The surface that the binder covered on this Acinetobacter replication initiation protein was largely hydrophobic, formed by several helices with neighboring strands and loops, and edged by charged side chains. All structures here were computed, so every effect on binding is a prediction rather than a measurement.

Target sequence: MISFEPMIREKKYPVGTVAIQNKVAECFKSMTIDEKRILILSSPVARNIDATESDEIFISTGDFANECGIKPNSAYKQLELASKRLIDRSFSYINLREKRVRSNWVIDATYEDAGVSLRFTSIVLEMLKILDEFNPYTKYLSLIHI

Starting minibinder, 75 residues: SEEKAKGYIIAQVVFLMAFEFFGEELLEKVAEFLLEKYFGLKDPKEEAKEAAEKAKEYTESGNSESLEEFFNSLN

Predicted starting complex, target first:
């Protein structure tokens, strides 16, 4: 049987890592369902175009309404509100050099007639691309090809 | 290094997103991929099972401490 105690003591202080991960998880947990819907809708677009921070990802009002199961008439305001909230989200972590890093999720949003175009930070884009790789509905889209 | 610290954050967030959006059935596969890519583990099947169990505990309790302790134990 392998001893447990040294691992517990070391985990307490690889040096703020636990606290940072809590803050990132808490940030995601505190998002509204609509903010999370923007993320999941953006995920396949981010992977398909191999998005960078300079690429806008367009979320149509129609796609958002369909994801929410709501009337199109109210979908634009709900999408706009969610994007505004998501723009205000940030998270912090302490890197291995014990320096605090603060990052945003979104760089900016452009409010268009039929939806919202979002640019995401590179760390979030990597999350979205990986998430899409495991999306079971993305396998269907890949089989159809485009 | 800083890239491993970023990878750790990416892994945790992707894991939570995958659980919330796709459900628990894919968690072991997602965990296996993330553990290999960001933590350098080779064939981390047991570690992936443990991560999936901790994620389920997190969903049931709302408390992420055991999941965080699991990821920290990999350092």
């Amino acid at each position: 049987m392998i001893s447990f105690e040294p691992m517990i003591r070391e985990k307490k202080y690889p040096v703020g890592t636990v606290a940072i991960q809590n803050k990132v998880a808490e940030c995601f947990k505190s998002m509204t369902i609509d903010e999370k819907r923007i993320l999941i809708l953006s995920s396949p677009v981010a992977r398909n175009i191999d998005a960078t921070e300079s690429d806008e990802i367009f979320i149509s009002t129609g796609d958002f309404a369909n994801e929410c199961g709501i009337k199109p008439n109210s979908a634009y305001k709900q999408l706009e509100l969610a994007s505004k909230r998501l723009i205000d989200r940030s998270f912090s972590y302490i890197n291995l050099r014990e320096k605090r890093v603060r990052s945003n999720w979104v760089i900016d949003a452009t409010y268009e007639d039929a939806g919202v175009s979002l640019r995401f930070t590179s760390i979030v884009l990597e999350m979205l691309k990986i998430l899409d790789e495991f999306n079971p509905y993305t396998k269907y889209l890949s089989l159809i090809h485009i | 290094s800083e890239e491993k610290a970023k990878g750790y954050i990416i892994a945790q967030v992707v894991f939570l997103m995958a659980f919330e959006f796709f459900g628990e059935e894919l968690l072991e596969k997602v965990a296996e991929f993330l553990l290999e890519k960001y933590f350098g583990l080779k064939d981390p099947k047991e570690e992936a099972k443990e991560a999936a169990e901790k994620a389920k505990e997190y969903t049931e309790s709302g408390n992420s401490e055991s999941l965080e302790e699991f990821f920290n134990s990999l350092n």

The binder's first helix made most of the contacts, lying across the target's Phe28, Trp105, Met127 and Leu131. Its second helix covered the target's Ile130 and Phe134. Each set of binder substitutions was made on the best design so far, the working design, and compared with it.

The first design combined A5E, F22Y and S64F and was predicted to improve binding. In the first helix, Tyr22 kept phenylalanine's hydrophobic contacts, while its hydroxyl allowed a hydrogen bond to the backbone of the target's Leu131. Glu5 reached the target's Asn95 and Leu96, and Phe64, in the fourth helix, met Ala25, Glu26 and Lys29. The pose shifted, and no single substitution could be credited. This became the working design.

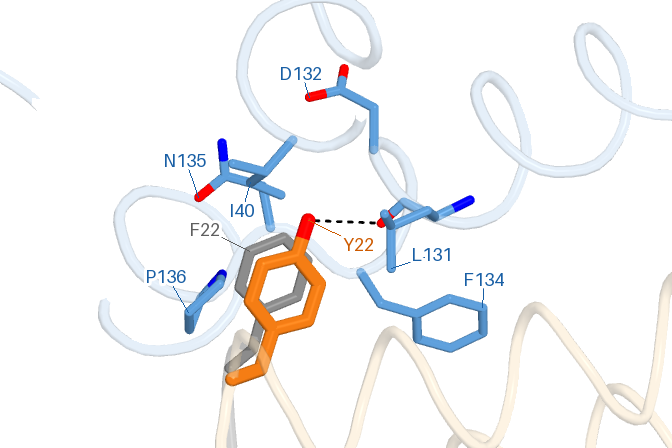
F22Y near the target's Ile40, Leu131 and Phe134, with the old side chain gray, the new one orange and target residues blue. Dashes in these pictures mark polar contacts in a single prediction; some don't hold up in repeat predictions, and the text doesn't count them.

Y22S was predicted to impair binding severely. The binder moved, and serine touched only the target's Tyr140, giving up the hydrogen bond and the contacts with Ile40, Leu131, Phe134, Asn135 and Pro136. A hydroxyl without the ring was apparently too small for this site.

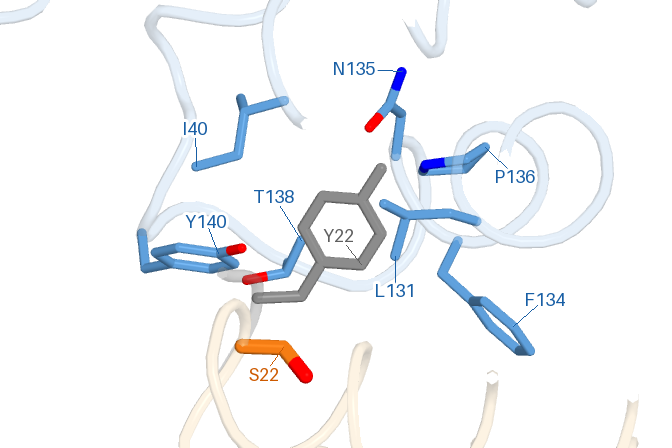
Y22S with the target's Leu131, Pro136 and Tyr140.

Pairing E2R with F21L greatly impaired predicted binding. Phe21 had lain against the target's Lys36, Ile40 and Leu131, whereas leucine kept only Ile40 in a shifted pose. Arg2 merely grazed the target's Leu96, making the lost ring the likelier cause.

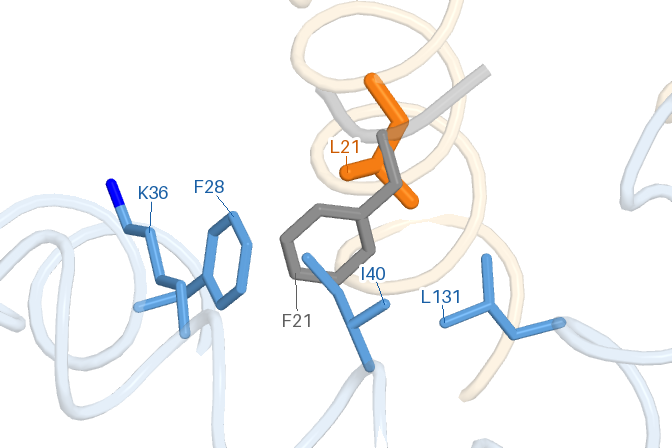
F21L among the target's Phe28, Lys36, Ile40 and Leu131.

With Y58I, predicted binding was essentially unchanged. This third-helix position lost its contact with the target's Lys29, suggesting that the contact was dispensable.

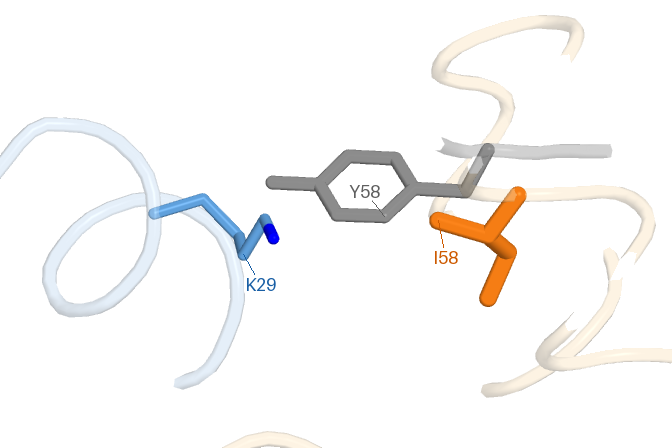
Y58I beside the target's Lys29.

E46D was predicted to improve binding. Neither side chain at this third-helix position touched the target steadily, so direct contacts did not explain the gain. The pose shifted, however, and among other changes the binder's Lys6 formed a salt bridge with the target's Glu126. Asp46 was carried forward.

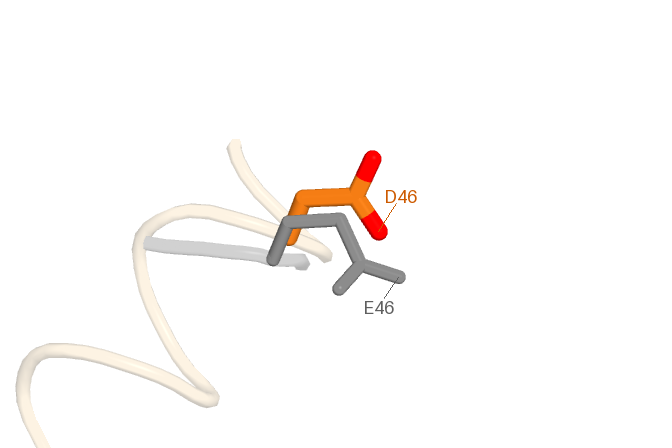
E46D, with the old binder laid onto the new pose and no target residue close enough to draw.

K6R and S61T together made little difference to predicted binding. Arginine preserved the positive charge and the salt bridge to the target's Glu126, adding contact with Ile123. Thr61, like serine, only brushed the target's Lys29.

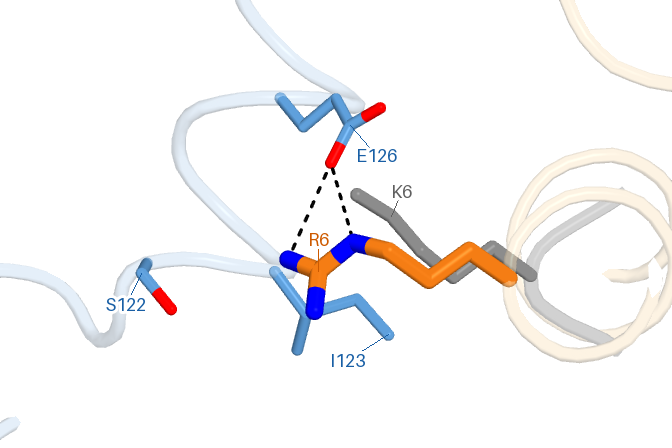
K6R near the target's Ile123 and Glu126.

The design with Y22K and Y58R was predicted to impair binding. Lys22 hydrogen-bonded to the target's Asn135 and the backbone of Phe134, but lost Ile40 and Pro136 and brought its positive charge near the target's Lys139. Arg58 lost tyrosine's contact with the target's Ala25, and the pose shifted. Repulsion and poorer packing may have outweighed the new bonds.

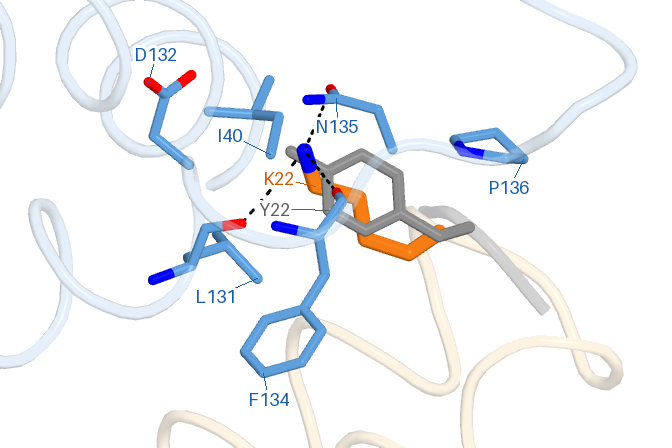
Y22K with the target's Leu131, Phe134 and Asn135.

Predicted binding was also impaired by F33V with F64E. In the second helix, the smaller Val33 still touched the target's Phe134 but no longer reached Ile130. Glu64 gained a salt bridge to the target's Lys23, so the reduced hydrophobic coverage was a plausible, though unisolated, cause.

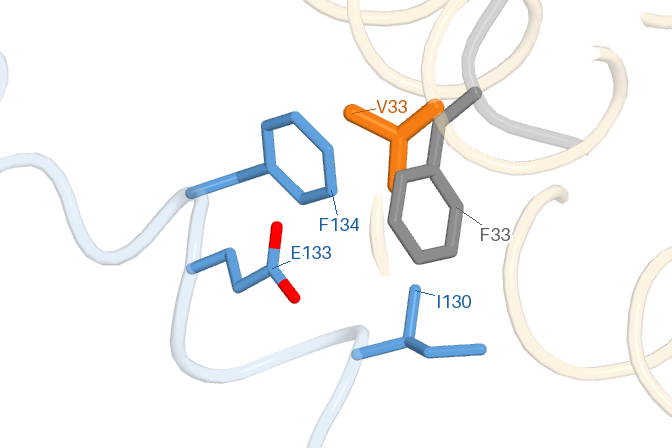
F33V near the target's Ile130 and Phe134.

L26R, E65S and E68L left predicted binding about the same. Arg26 retained leucine's contacts with the target's Phe134 and Pro136 and hydrogen-bonded to the Phe134 backbone. In the fourth helix, Ser65 grazed the target's Val18, and Leu68 settled against Tyr13 and Val15. These added contacts brought no net benefit.

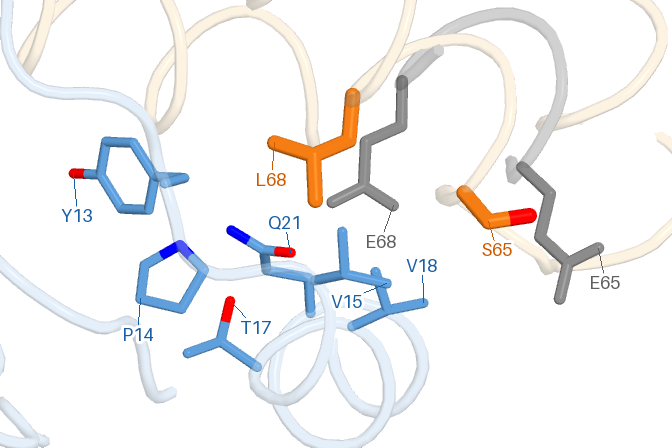
E68L and E65S near the target's Tyr13, Val15 and Val18.

E20S was predicted to impair binding sharply. Glu20, in the first helix, had formed a salt bridge with the target's Lys36. Serine still hydrogen-bonded to that lysine and touched Phe28, but the binder shifted and its Ile9 lost the target's Tyr93 and Ile123. A short, neutral side chain seemed a poor replacement for the charge pair.

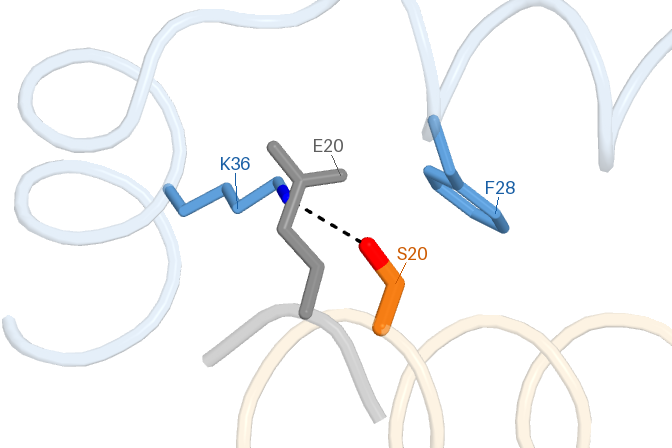
E20S with the target's Phe28 and Lys36, the old binder laid onto the new pose.

Combining F21L with F64M caused a large impairment in predicted binding. Leu21 touched the target's Phe28, Ile40 and Leu131 but lost Lys36, while Met64 rested on Asn22. The pose shifted, and the salt bridge from the binder's Lys6 disappeared. Both designs containing F21L had fared badly, which implicated it, although it was never tested alone.

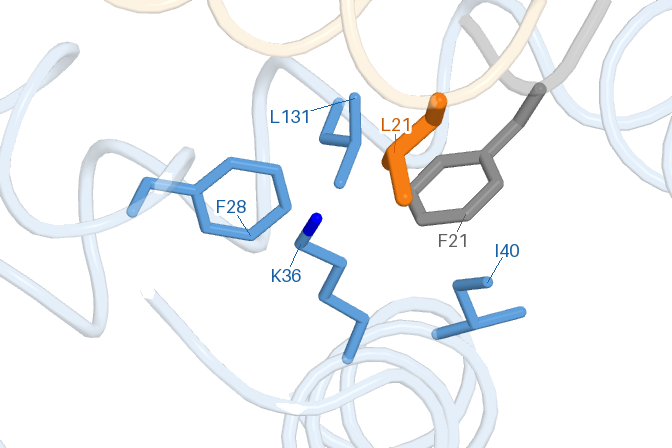
F21L with the target's Phe28, Lys36, Ile40 and Leu131.

G62N, in the loop before the fourth helix, was predicted to impair binding. Asparagine hydrogen-bonded to the target's Lys29, which glycine had only skimmed. Elsewhere, the binder's Lys6 lost its salt bridge and Leu26 lost the target's Phe134, possibly costing more than the new bond supplied.

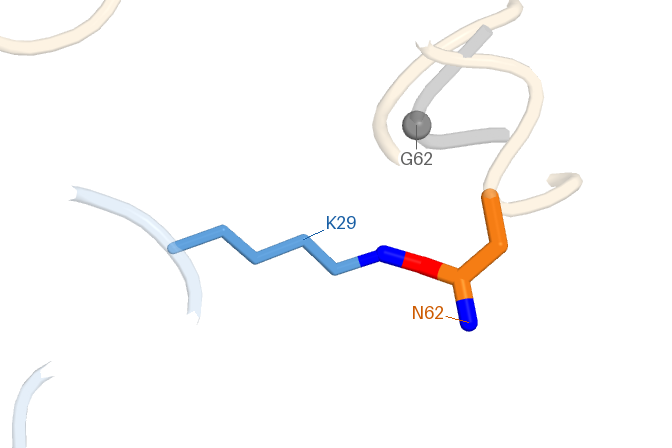
G62N beside the target's Lys29.

A18V with F33Y improved predicted binding. Val18, in the first helix, scarcely touched the target's Leu131, just as alanine had, and Tyr33 kept the ring's contacts with Ile130 and Phe134. A few contacts were lost elsewhere, leaving no evident explanation for the gain. Both substitutions entered the working design.

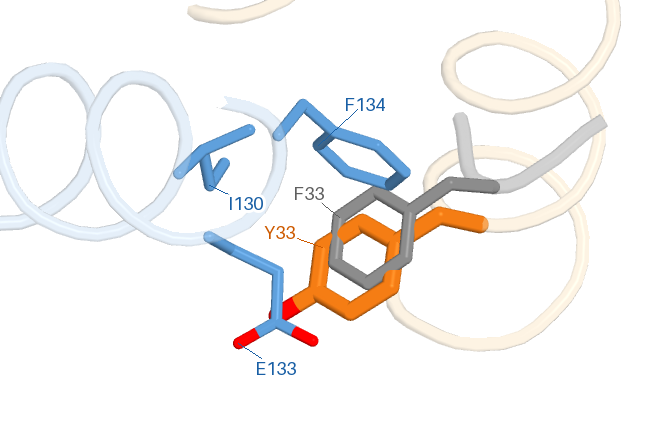
F33Y near the target's Ile130, Glu133 and Phe134.

G62Q had no appreciable effect on predicted binding. Glutamine lay against the target's Lys29, and the binder's Lys6 kept its salt bridge. The position could therefore accept a side chain, so asparagine's result was probably not due simply to losing glycine.

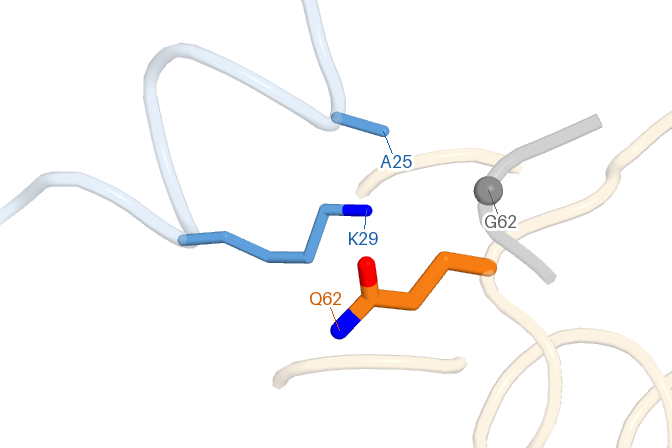
G62Q near the target's Ala25 and Lys29.

Reverting a position with E5A was predicted to be roughly neutral. Alanine kept contact with the target's Leu96 but lost Tyr93 and Asn95, suggesting that glutamate's longer reach mattered little by this stage. Glu5 stayed in the working design.

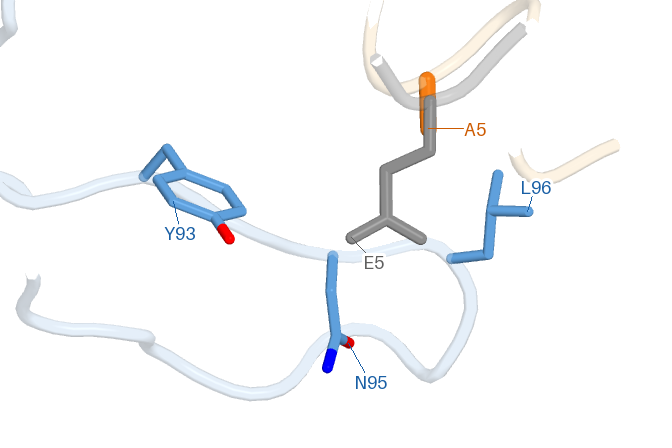
E5A with the target's Tyr93, Asn95 and Leu96.

After Y22W, predicted binding held about level. Tryptophan lost the target's Ile40, Phe134 and Tyr137 but kept Leu131, Asn135, Pro136 and the hydrogen bond to the Leu131 backbone. Like tyrosine, it offered a ring and a hydrogen-bond donor, which probably explained the tolerance.

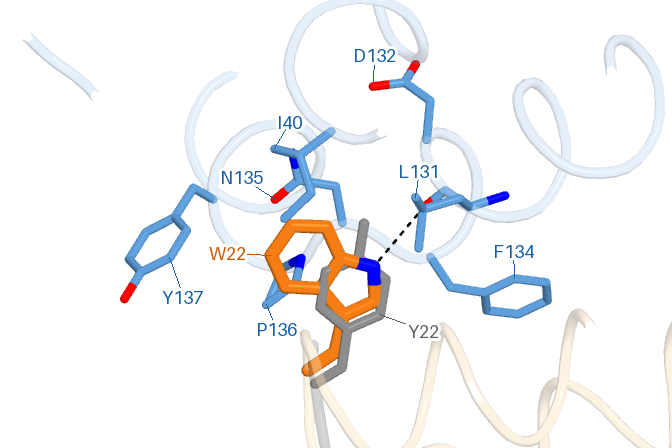
Y22W with the target's Leu131, Asn135 and Pro136.

E2D, V14A and M17L together were predicted to impair binding greatly. Ala14 barely reached the target's Met127 and Ile130, which valine had covered. Leu17 kept methionine's contacts with the target's Phe28 and Leu131 and added Met127, while Asp2 made no steady contact. The pose shifted, and the binder's Val13 lost the target's Trp105. Disturbed packing at the center of the first helix was the likely cause, though the substitutions were not separated.

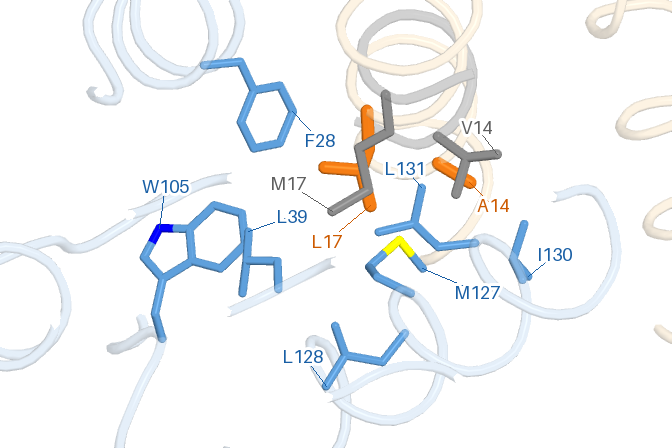
M17L and V14A near the target's Phe28, Met127, Ile130 and Leu131.

The best design overall carried A5E, A18V, F22Y, F33Y, E46D and S64F. It was predicted to bind far better than the starting design, with a confidently modeled interface.

Final sequence: SEEKEKGYIIAQVVFLMVFEFYGEELLEKVAEYLLEKYFGLKDPKDEAKEAAEKAKEYTESGNFESLEEFFNSLN

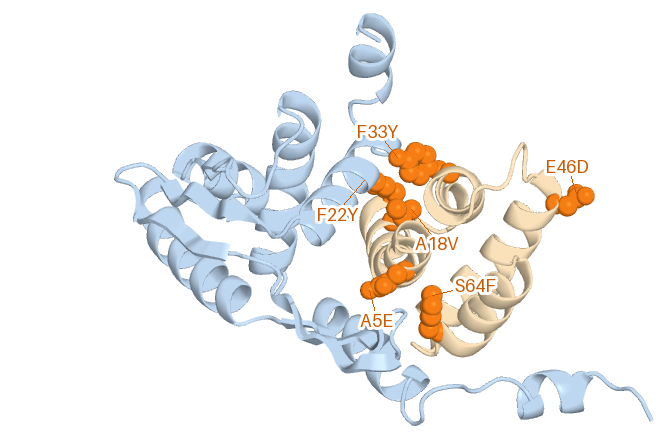
The final complex, with the target pale blue, the binder pale orange and side chains that differ from the start as orange spheres.

For this target, the predictions favored a binder whose first helix covered the hydrophobic surface with Ile9, Ile10, Val13, Val14, Leu16 and Met17, although only the last two positions to be varied, 14 and 17, were probed, and only together. They favored phenylalanine at binder position 21, against the target's Lys36, Ile40 and Leu131, and tyrosine or tryptophan at 22, donating a hydrogen bond to the Leu131 backbone. An aromatic ring at binder position 33 suited the target's Ile130 and Phe134. Complementary charges flanked this core: glutamate at binder position 20 for the target's Lys36, and lysine or arginine at 6 for Glu126.

The predictions disfavored designs that shrank binder positions 14, 21, 22 or 33, removed the charge at 20, or placed lysine at 22 or asparagine at 62. Extra contacts at the margins did not reliably help, and a new hydrogen bond or salt bridge did not rescue designs that had lost packing in the core.